The target is the 4-hydroxybenzoyl-CoA thioesterase from Flexistipes.

Target sequence: MKYRFKEEIKVRFADLDAYGHVNNATFFTYLETARTNTFLSTFNNLMEKGILLIVVKTECSYLKPITLIDRVFVEFGITSKGKTSFVIDYEINNGKSVTFATASTTMVCLDKNSGKTVKVPGELEEYLFD

Starting antibody Fv, numbered sequentially along each chain: VH: QVQLVQSGAEVKKPGASVKLSCKASGFTLNNYDISWVRQAPGQGLEWMGEIIPEFDLTNYAQKFQGRVTITADTSTSTAYMELSSLRSEDTAVYYCAREPEKVKVSSGGKSYYYFDSWGQGTLVTVSS VL: DIQMTQSPSSLSASVGDKVTITCHASQGIGDDLAWYQQKPGKAPKPLIYAASILQSGVPSRFSGGGSGADYTLTISSLQPEDFATYYCQQNESQPLTFGQGTKVEIK

This is the structural model for those sequences.
Amino acid sequence: MKYRFKEEIKVRFADLDAYGHVNNATFFTYLETARTNTFLSTFNNLMEKGILLIVVKTECSYLKPITLIDRVFVEFGITSKGKTSFVIDYEINNGKSVTFATASTTMVCLDKNSGKTVKVPGELEEYLFD
Amino acid sequence: QVQLVQSGAEVKKPGASVKLSCKASGFTLNNYDISWVRQAPGQGLEWMGEIIPEFDLTNYAQKFQGRVTITADTSTSTAYMELSSLRSEDTAVYYCAREPEKVKVSSGGKSYYYFDSWGQGTLVTVSS
Amino acid sequence: DIQMTQSPSSLSASVGDKVTITCHASQGIGDDLAWYQQKPGKAPKPLIYAASILQSGVPSRFSGGGSGADYTLTISSLQPEDFATYYCQQNESQPLTFGQGTKVEIK
């Protein structure tokens, strides 16, 4: 399966643990940075309409450590949707043959004022696989 | 075989509560939304609310907000609906129903969300 | 709330007749429309979803059409097992709402 979106992540010295590896918890920040950079205007437009997108589950499988000198890319796409939720799948890699991690995020669409779930808005359906 | 089997008929007095069950078989409960729909004698169908069992998220029709509680136990594949402060107008057959689960990405724009399987119904009679 | 209005409330027909039931939504619902058949003492059964797609196992004499806010269910040649009450239902927004029903009776 080929993901539609790709974002480069700049590894920061502050991301590293004492062994010189990116802290496992920081991988979730890389996922958030990637999806936010790609979807920022869409998320903002939905928020103006009173629709919030919240993370209800995220998971990451750690395959290889990331160091300060690594180039890091997050490849990702919306791979499935339900009535009120959708799933983003990710691969974190070096742009070549090395995969550092795989991940997924499940998001739910809510009405900002009532807190009730709403259908996945049509604006997000345009980002589904071509 | 997909099946929703509901608990048996109930007779209640005004002011009481009732809790109905809906046991799912032949499918994974977490992959579907479960709704409760009621039908008063000689009347049409009325949606009461739903649960998304995977996330324990509920939505209730405003008419029932504050009186209805919908829950699910994924370990027993059972959904529940509790209705409190019963009145005679709550006499009805209560159905559980499921909506189709998440699909892989679709470019067709067709709606796959409808009640594709229903329980057999549970009669609740509220009388003094 | 989106109100769903069916016409007619009831009709009498003979085996072999063409039957058309209409459903009007109080605002646009796209293809977020389903049709159900219900016989006395039984749970509703799905017939059509996405306004026009037949549920698996539903005979081809049933068809659905329409868009926007106006929809039809058509039975091209009525059979004895088709005498029932029919409901439309929208799934565009909550609360989910049903039409009031159309009873199809034997003439």

All structures and binding outcomes here are computed, not measured.

The first mutant changes VH Val103 to Phe in CDR-H3. The starting design has no reliable pose on the target, so the valine has no assignable contacts. The mutant is predicted to bind worse and is no more clearly placed, leaving no structural explanation.

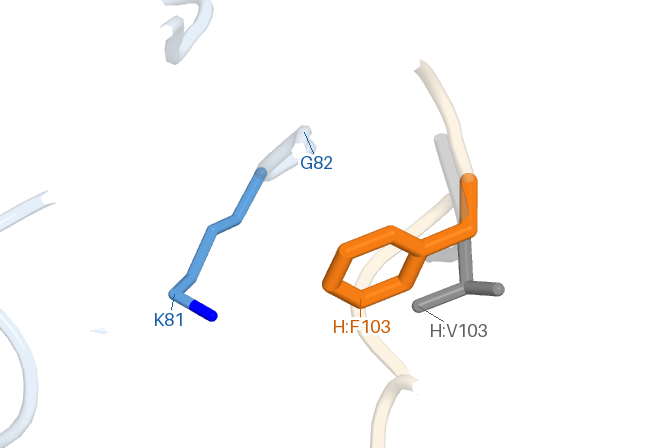
VH Val103 to Phe near target Lys81 and Gly82, with the old side chain gray, the new one orange and target residues blue. Each close-up shows one of several predicted models, with close polar atoms joined by dashes; a bond that most other predictions lack is treated as absent in the text.

Next come VH Phe55 to Asp in CDR-H2 and VL Asp32 to Leu in CDR-L1, neither with known partners. The pair is predicted to be deleterious. The pose remains uncertain, so the added and the removed carboxylate cannot be judged separately.

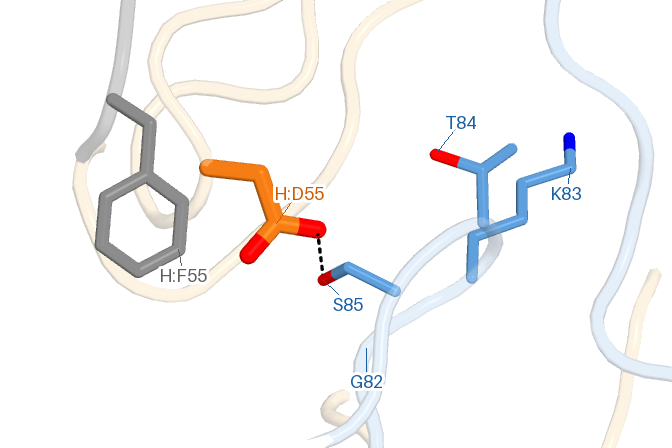
VH Phe55 to Asp, with the old binder laid onto the new pose, near target Gly82, Lys83, Thr84 and Ser85.

VH Lys102 to Ser and VH Tyr113 to Glu make CDR-H3 more acidic, again at positions with no defined contacts. This is expected to reduce affinity. No convincing complex emerges to say why, and the starting design remains the incumbent.

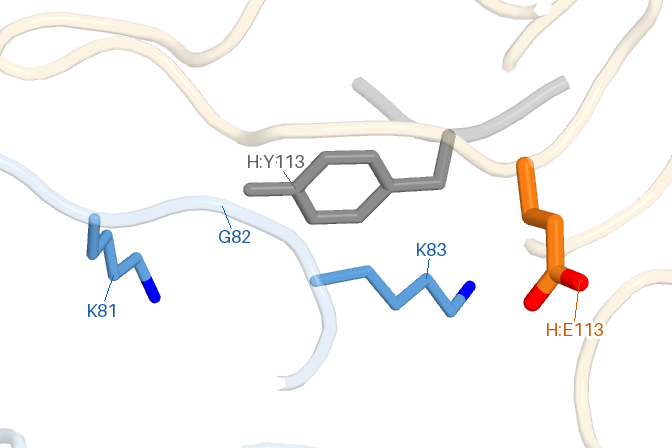
VH Tyr113 to Glu beside target Lys81, Gly82 and Lys83.

VH Glu101 to Gly removes a CDR-H3 side chain whose partners are likewise unknown. The modelled interface improves, and this mutant becomes the incumbent. A defined pose now appears, with CDR-H3 along the target's Thr79 to Lys83 stretch, where a strand runs into a loop. The glycine itself only grazes target Lys81 and Gly82, so it probably helps by making room or by allowing a backbone conformation that glutamate disfavors.

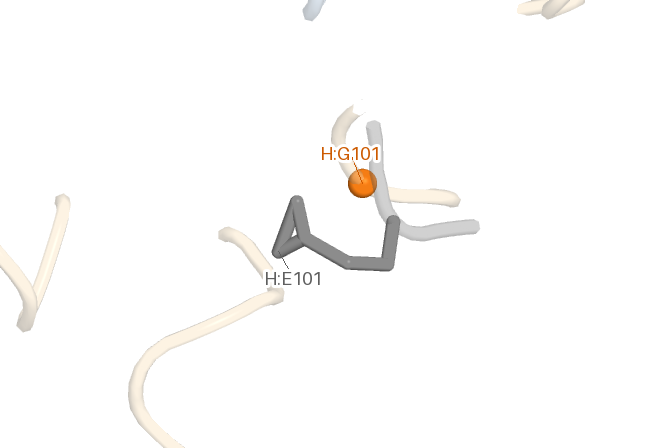
VH Glu101 to Gly, with no target residue close enough to be drawn.

The next mutant combines VH Gly101 to Thr, VH Tyr113 to Glu and, in CDR-L3, VL Gln94 to Glu. The tyrosine lies against target Gly82 and Lys83 and hydrogen-bonds to their backbone, while the glutamine brushes target Lys116 and Thr117. Predicted binding is far worse, and the defined pose is lost. A branched residue at VH 101 and the missing ring at VH 113 are both plausible causes.

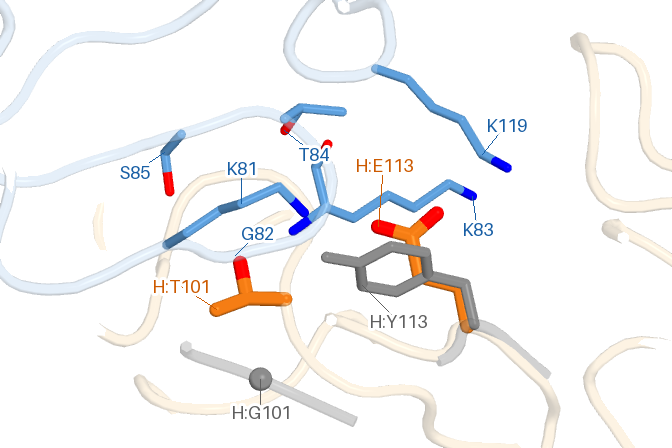
VH Tyr113 to Glu and VH Gly101 to Thr, laid onto the earlier pose, near target Lys81 through Ser85 and Lys119.

VH Glu99 to Tyr is paired with VL Asn91 to Pro. Both original residues hold target Lys83, the glutamate by a salt bridge and the asparagine by a hydrogen bond, and the asparagine's backbone also bonds to target Lys119. The replacements are predicted to be deleterious. The complex becomes uncertain, perhaps because the lysine loses its polar partners and proline constrains CDR-L3.

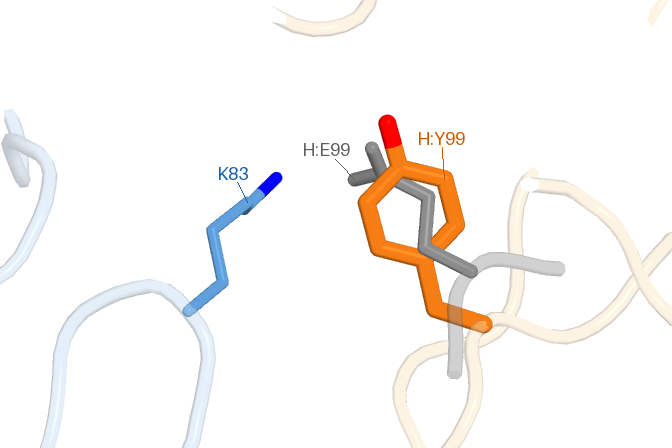
VH Glu99 to Tyr beside target Lys83.

VH Asp33 to Tyr, VH Glu50 to Tyr and VH Tyr113 to Gly all concern the surroundings of target Lys83. Both acids touch it lightly, VH Glu50 also reaches target Thr117, and the tyrosine binds the loop backbone. A large drop in affinity is expected. With no dependable pose to inspect, I would suspect both the loss of negative charge around the lysine and the loss of the ring that covers its loop.

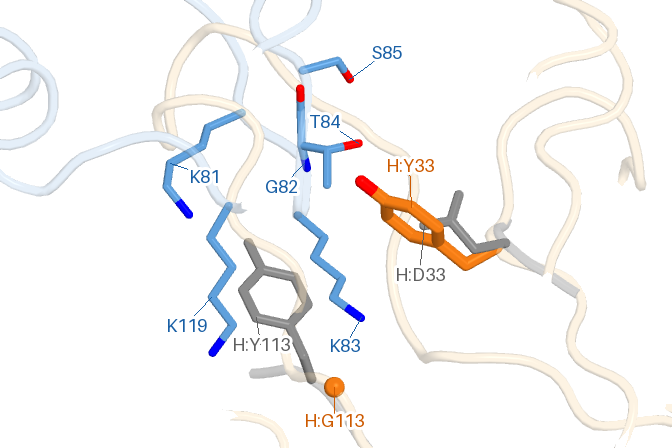
VH Tyr113 to Gly and VH Asp33 to Tyr, laid onto the earlier pose, near target Lys81 through Ser85 and Lys119.

VH Lys102 to Trp alone replaces a side chain that rests on target Lys81, Gly82 and Val87. The mutant is predicted to bind worse and has no settled placement. A rigid indole may fit poorly where a slender, flexible chain can follow the surface.

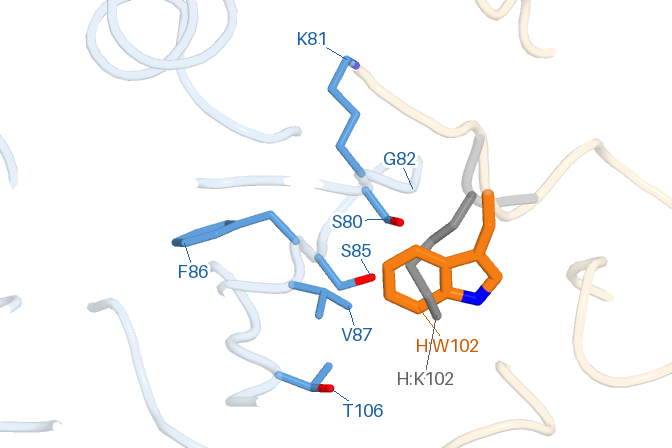
VH Lys102 to Trp among target Ser80, Lys81, Gly82, Ser85, Phe86, Val87 and Thr106.

VH Glu54 to Asn neutralizes a CDR-H2 residue that makes no persistent contact with the target. The modelled interface deteriorates, and the pose becomes doubtful. Direct contacts do not explain this, although longer-range attraction to a lysine-rich site might.

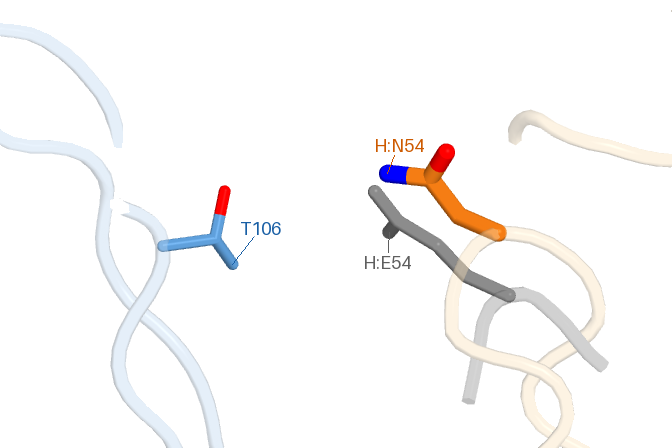
VH Glu54 to Asn near target Thr106.

VH Phe55 to Arg comes with VH Gly101 to Asp. The phenylalanine sits on the target's strands at Val56, Ser85, Thr106 and Val108, and the glycine skims target Lys81 and Gly82. The combination is predicted to be strongly deleterious, with no reliable complex remaining. It probably suffers from putting a charge on a largely nonpolar patch, from restoring an acidic side chain at VH 101, or from both.

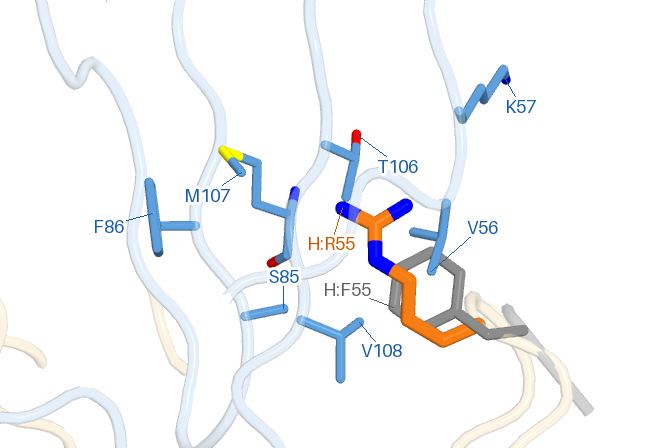
VH Phe55 to Arg, laid onto the earlier pose, near target Val56, Lys57, Ser85, Phe86, Thr106, Met107 and Val108.

Another mutant carries VH Tyr113 to Lys, VL Asp31 to Gly and VL Glu92 to Phe. The tyrosine binds the target's Gly82 and Lys83 backbone, the aspartate has no regular partner, and the glutamate just reaches target Lys119. It is predicted to bind much worse, and its placement is uncertain. Every replacement makes the binder more positive opposite the target's lysines, which may compound the loss of the tyrosine.

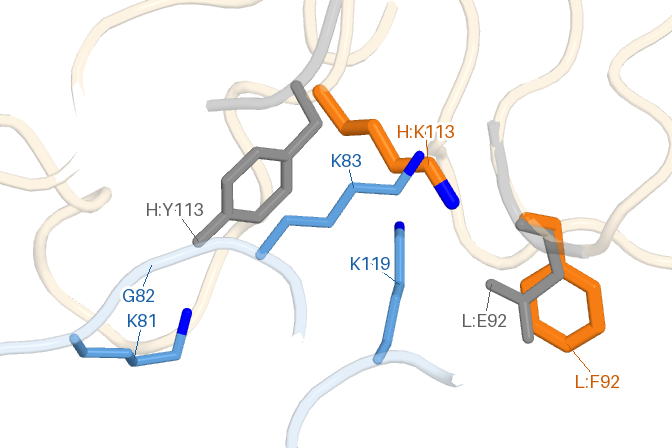
VH Tyr113 to Lys and VL Glu92 to Phe, laid onto the earlier pose, near target Lys81, Gly82, Lys83 and Lys119.

VH Leu57 to Trp and VH Val105 to Ile enlarge hydrophobic residues in CDR-H2 and CDR-H3. The leucine touches target Val108, while the valine pairs backbone to backbone with target Thr79 and packs against it, Ser80 and Leu128. The pair is expected to enhance affinity and is carried into a new incumbent. The isoleucine keeps the valine's contacts, whereas the tryptophan spreads over target Val56, Leu110 and Thr117. That broader nonpolar coverage is the likelier source of the gain, though neither replacement is tested alone.

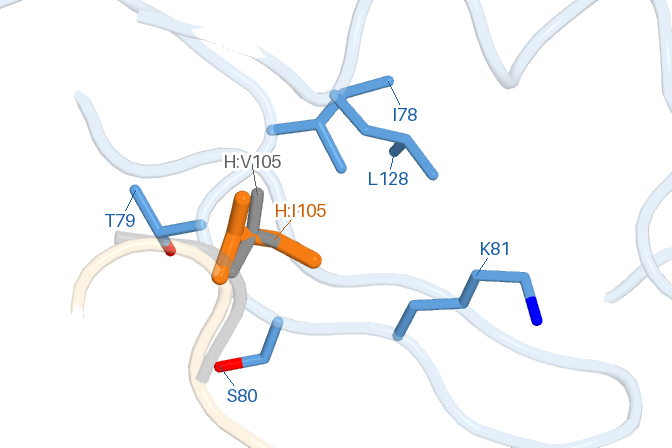
VH Val105 to Ile beside target Ile78, Thr79, Ser80, Lys81 and Leu128.

VL Asn91 to Asp adds a charge to a residue that hydrogen-bonds to target Lys83. The replacement is predicted to be neutral, so the incumbent stays. The aspartate forms a salt bridge with that lysine and a backbone hydrogen bond to target Lys119. The cost of desolvating a carboxylate may cancel the added attraction, especially with VH Glu99 already serving the same lysine.

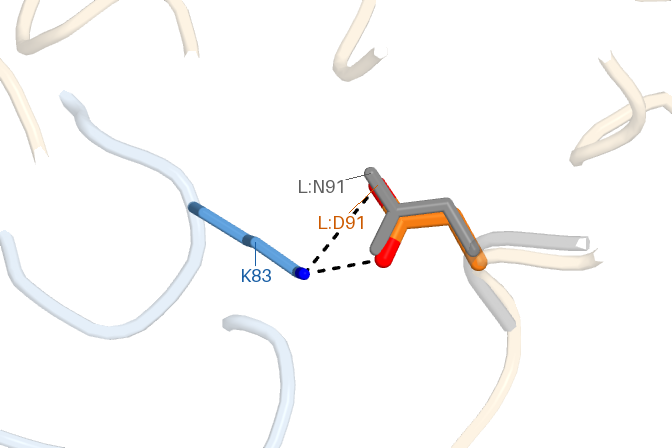
VL Asn91 to Asp beside target Lys83.

VH Val103 to Pro, VH Ile105 to Leu and VH Ser106 to Asp alter the part of CDR-H3 that runs alongside the target strand. The valine and isoleucine make main-chain hydrogen bonds with target Lys81 and Thr79 respectively, and the serine glances off Thr79. The modelled interface deteriorates sharply and loses its defined pose. Proline has no amide hydrogen and leucine favors extended backbone less than isoleucine does, so disrupted strand pairing is a reasonable inference.

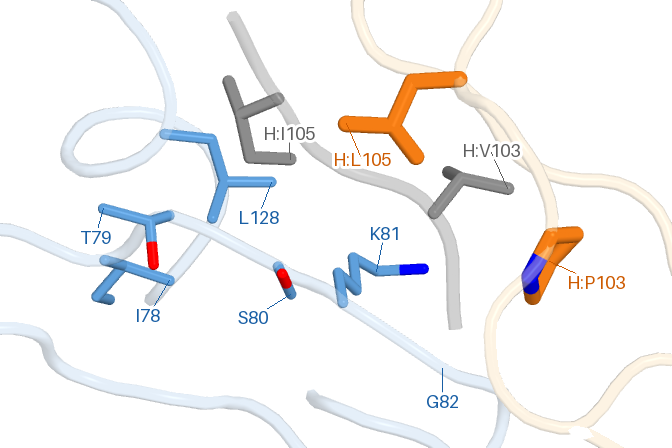
VH Ile105 to Leu and VH Val103 to Pro, laid onto the earlier pose, near target Ile78 through Gly82 and Leu128.

VH Phe55 to Ile and VH Lys102 to Arg are tried together with VL Asn91 to Asp. The phenylalanine covers target Val56, Ser85, Thr106 and Val108, the lysine lies along target Ser80 to Gly82 and Val87, and the asparagine bonds to target Lys83. This mutant is predicted to bind better and takes over as the incumbent. The arginine keeps the lysine's packing, reaches target Phe86 and hydrogen-bonds to target Ser80. The isoleucine retains only target Val56, the aspartate again bridges to target Lys83, and VH Asn59 settles against target Thr117. Since the aspartate alone was neutral, the gain probably involves the VH replacements, with the arginine offering the more visible explanation.

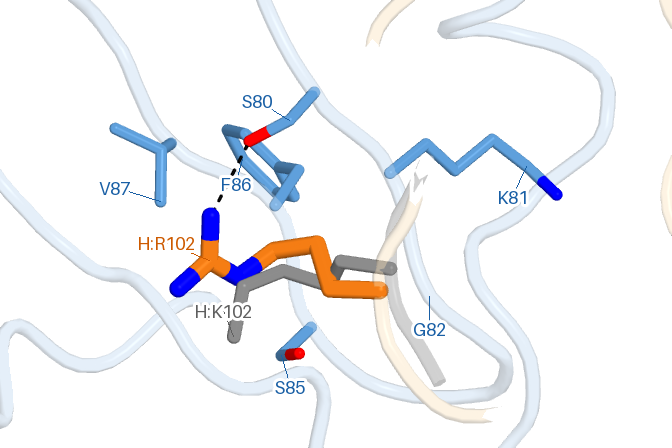
VH Lys102 to Arg among target Ser80, Lys81, Gly82, Ser85, Phe86 and Val87.

Next are VH Asn59 to Ile, VH Gly101 to Gln and VH Tyr113 to Phe. The asparagine hydrogen-bonds to target Thr117, the glycine lightly touches target Lys81 and Gly82, and the tyrosine bonds to the target's loop backbone. Affinity is expected to fall steeply. Here the pose survives: the isoleucine and phenylalanine still pack in place but lose the hydrogen bonds, and the glutamine barely reaches target Gly82 and Lys83. VL Glu92 gains a salt bridge to target Lys119 as VL Asp91 loses its backbone bond there. Packing seems a poor substitute for those polar contacts, although filling the glycine position could also account for the loss.

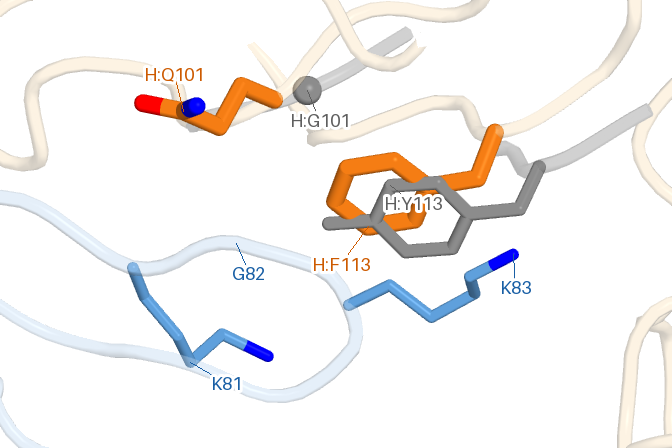
VH Tyr113 to Phe and VH Gly101 to Gln near target Lys81, Gly82 and Lys83.

VH Pro53 to Val and VH Pro100 to Ile come with a reversion, VH Ile105 to Val. Neither proline makes lasting contact with the target, while the isoleucine pairs with target Thr79 and packs on Thr79 through Lys81, Leu128 and Phe129. The set is predicted to be beneficial and becomes the incumbent. The residues replacing the prolines also stay off the target, and VH Val105 keeps the backbone pairing while giving up target Lys81 and Phe129. The contacts do not explain the gain, which may come from letting CDR-H2 and CDR-H3 relax.

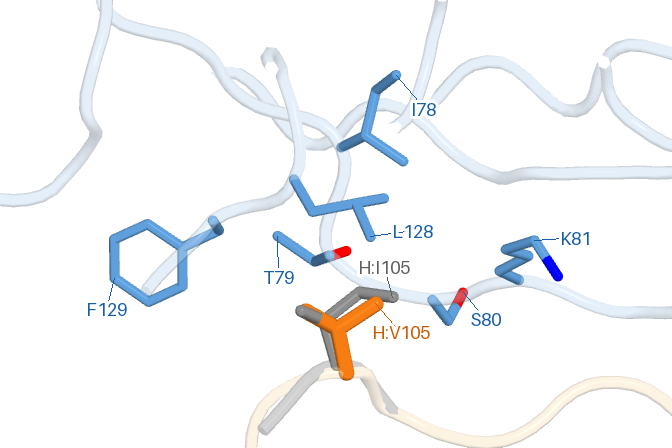
VH Ile105 to Val beside target Ile78, Thr79, Ser80, Lys81, Leu128 and Phe129.

This design is the best overall, with a confidently modelled interface and far better predicted binding than the start. It carries VH Val53, Ile55, Trp57, Ile100, Gly101 and Arg102, together with VL Asp91.

Its sequence is: VH: QVQLVQSGAEVKKPGASVKLSCKASGFTLNNYDISWVRQAPGQGLEWMGEIIVEIDWTNYAQKFQGRVTITADTSTSTAYMELSSLRSEDTAVYYCAREIGRVKVSSGGKSYYYFDSWGQGTLVTVSS VL: DIQMTQSPSSLSASVGDKVTITCHASQGIGDDLAWYQQKPGKAPKPLIYAASILQSGVPSRFSGGGSGADYTLTISSLQPEDFATYYCQQDESQPLTFGQGTKVEIK

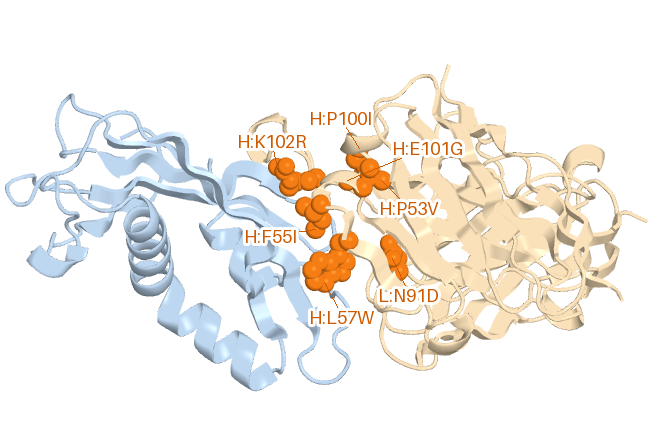
The whole final complex, with the target pale blue, the binder pale orange and side chains that differ from the start as orange spheres.

The predictions favor a binder that pairs with the target's strand at Thr79 and Lys81, here through the backbone of VH Val105 and Val103. Beside that stretch they favor glycine at VH 101 and a long, flexible side chain at VH 102, where arginine bonds to target Ser80. Target Lys83 is best met by acids, namely VH Glu50, VH Glu99 and VL Asp91 (where asparagine does about as well), with VH Tyr113 supplying both a ring and a hydroxyl for the loop backbone. VL Asp32 similarly pairs with target Lys119.

The nonpolar patch of target Ile54, Val56, Val108 and Leu110 suits a broad aromatic residue at VH 57 and a hydrophobic neighbor at VH 55. At its edge, target Thr117 takes hydrogen bonds from VH Asn59 and VL Gln94.

Single replacements argue against glutamate at VH 101, tryptophan at VH 102 and asparagine in place of VH Glu54. Less directly, the combined mutants argue against other side chains at VH 101, proline in the pairing strand, charge at VH 55, replacing VH Tyr113 and stripping away the acids that face the target's lysines.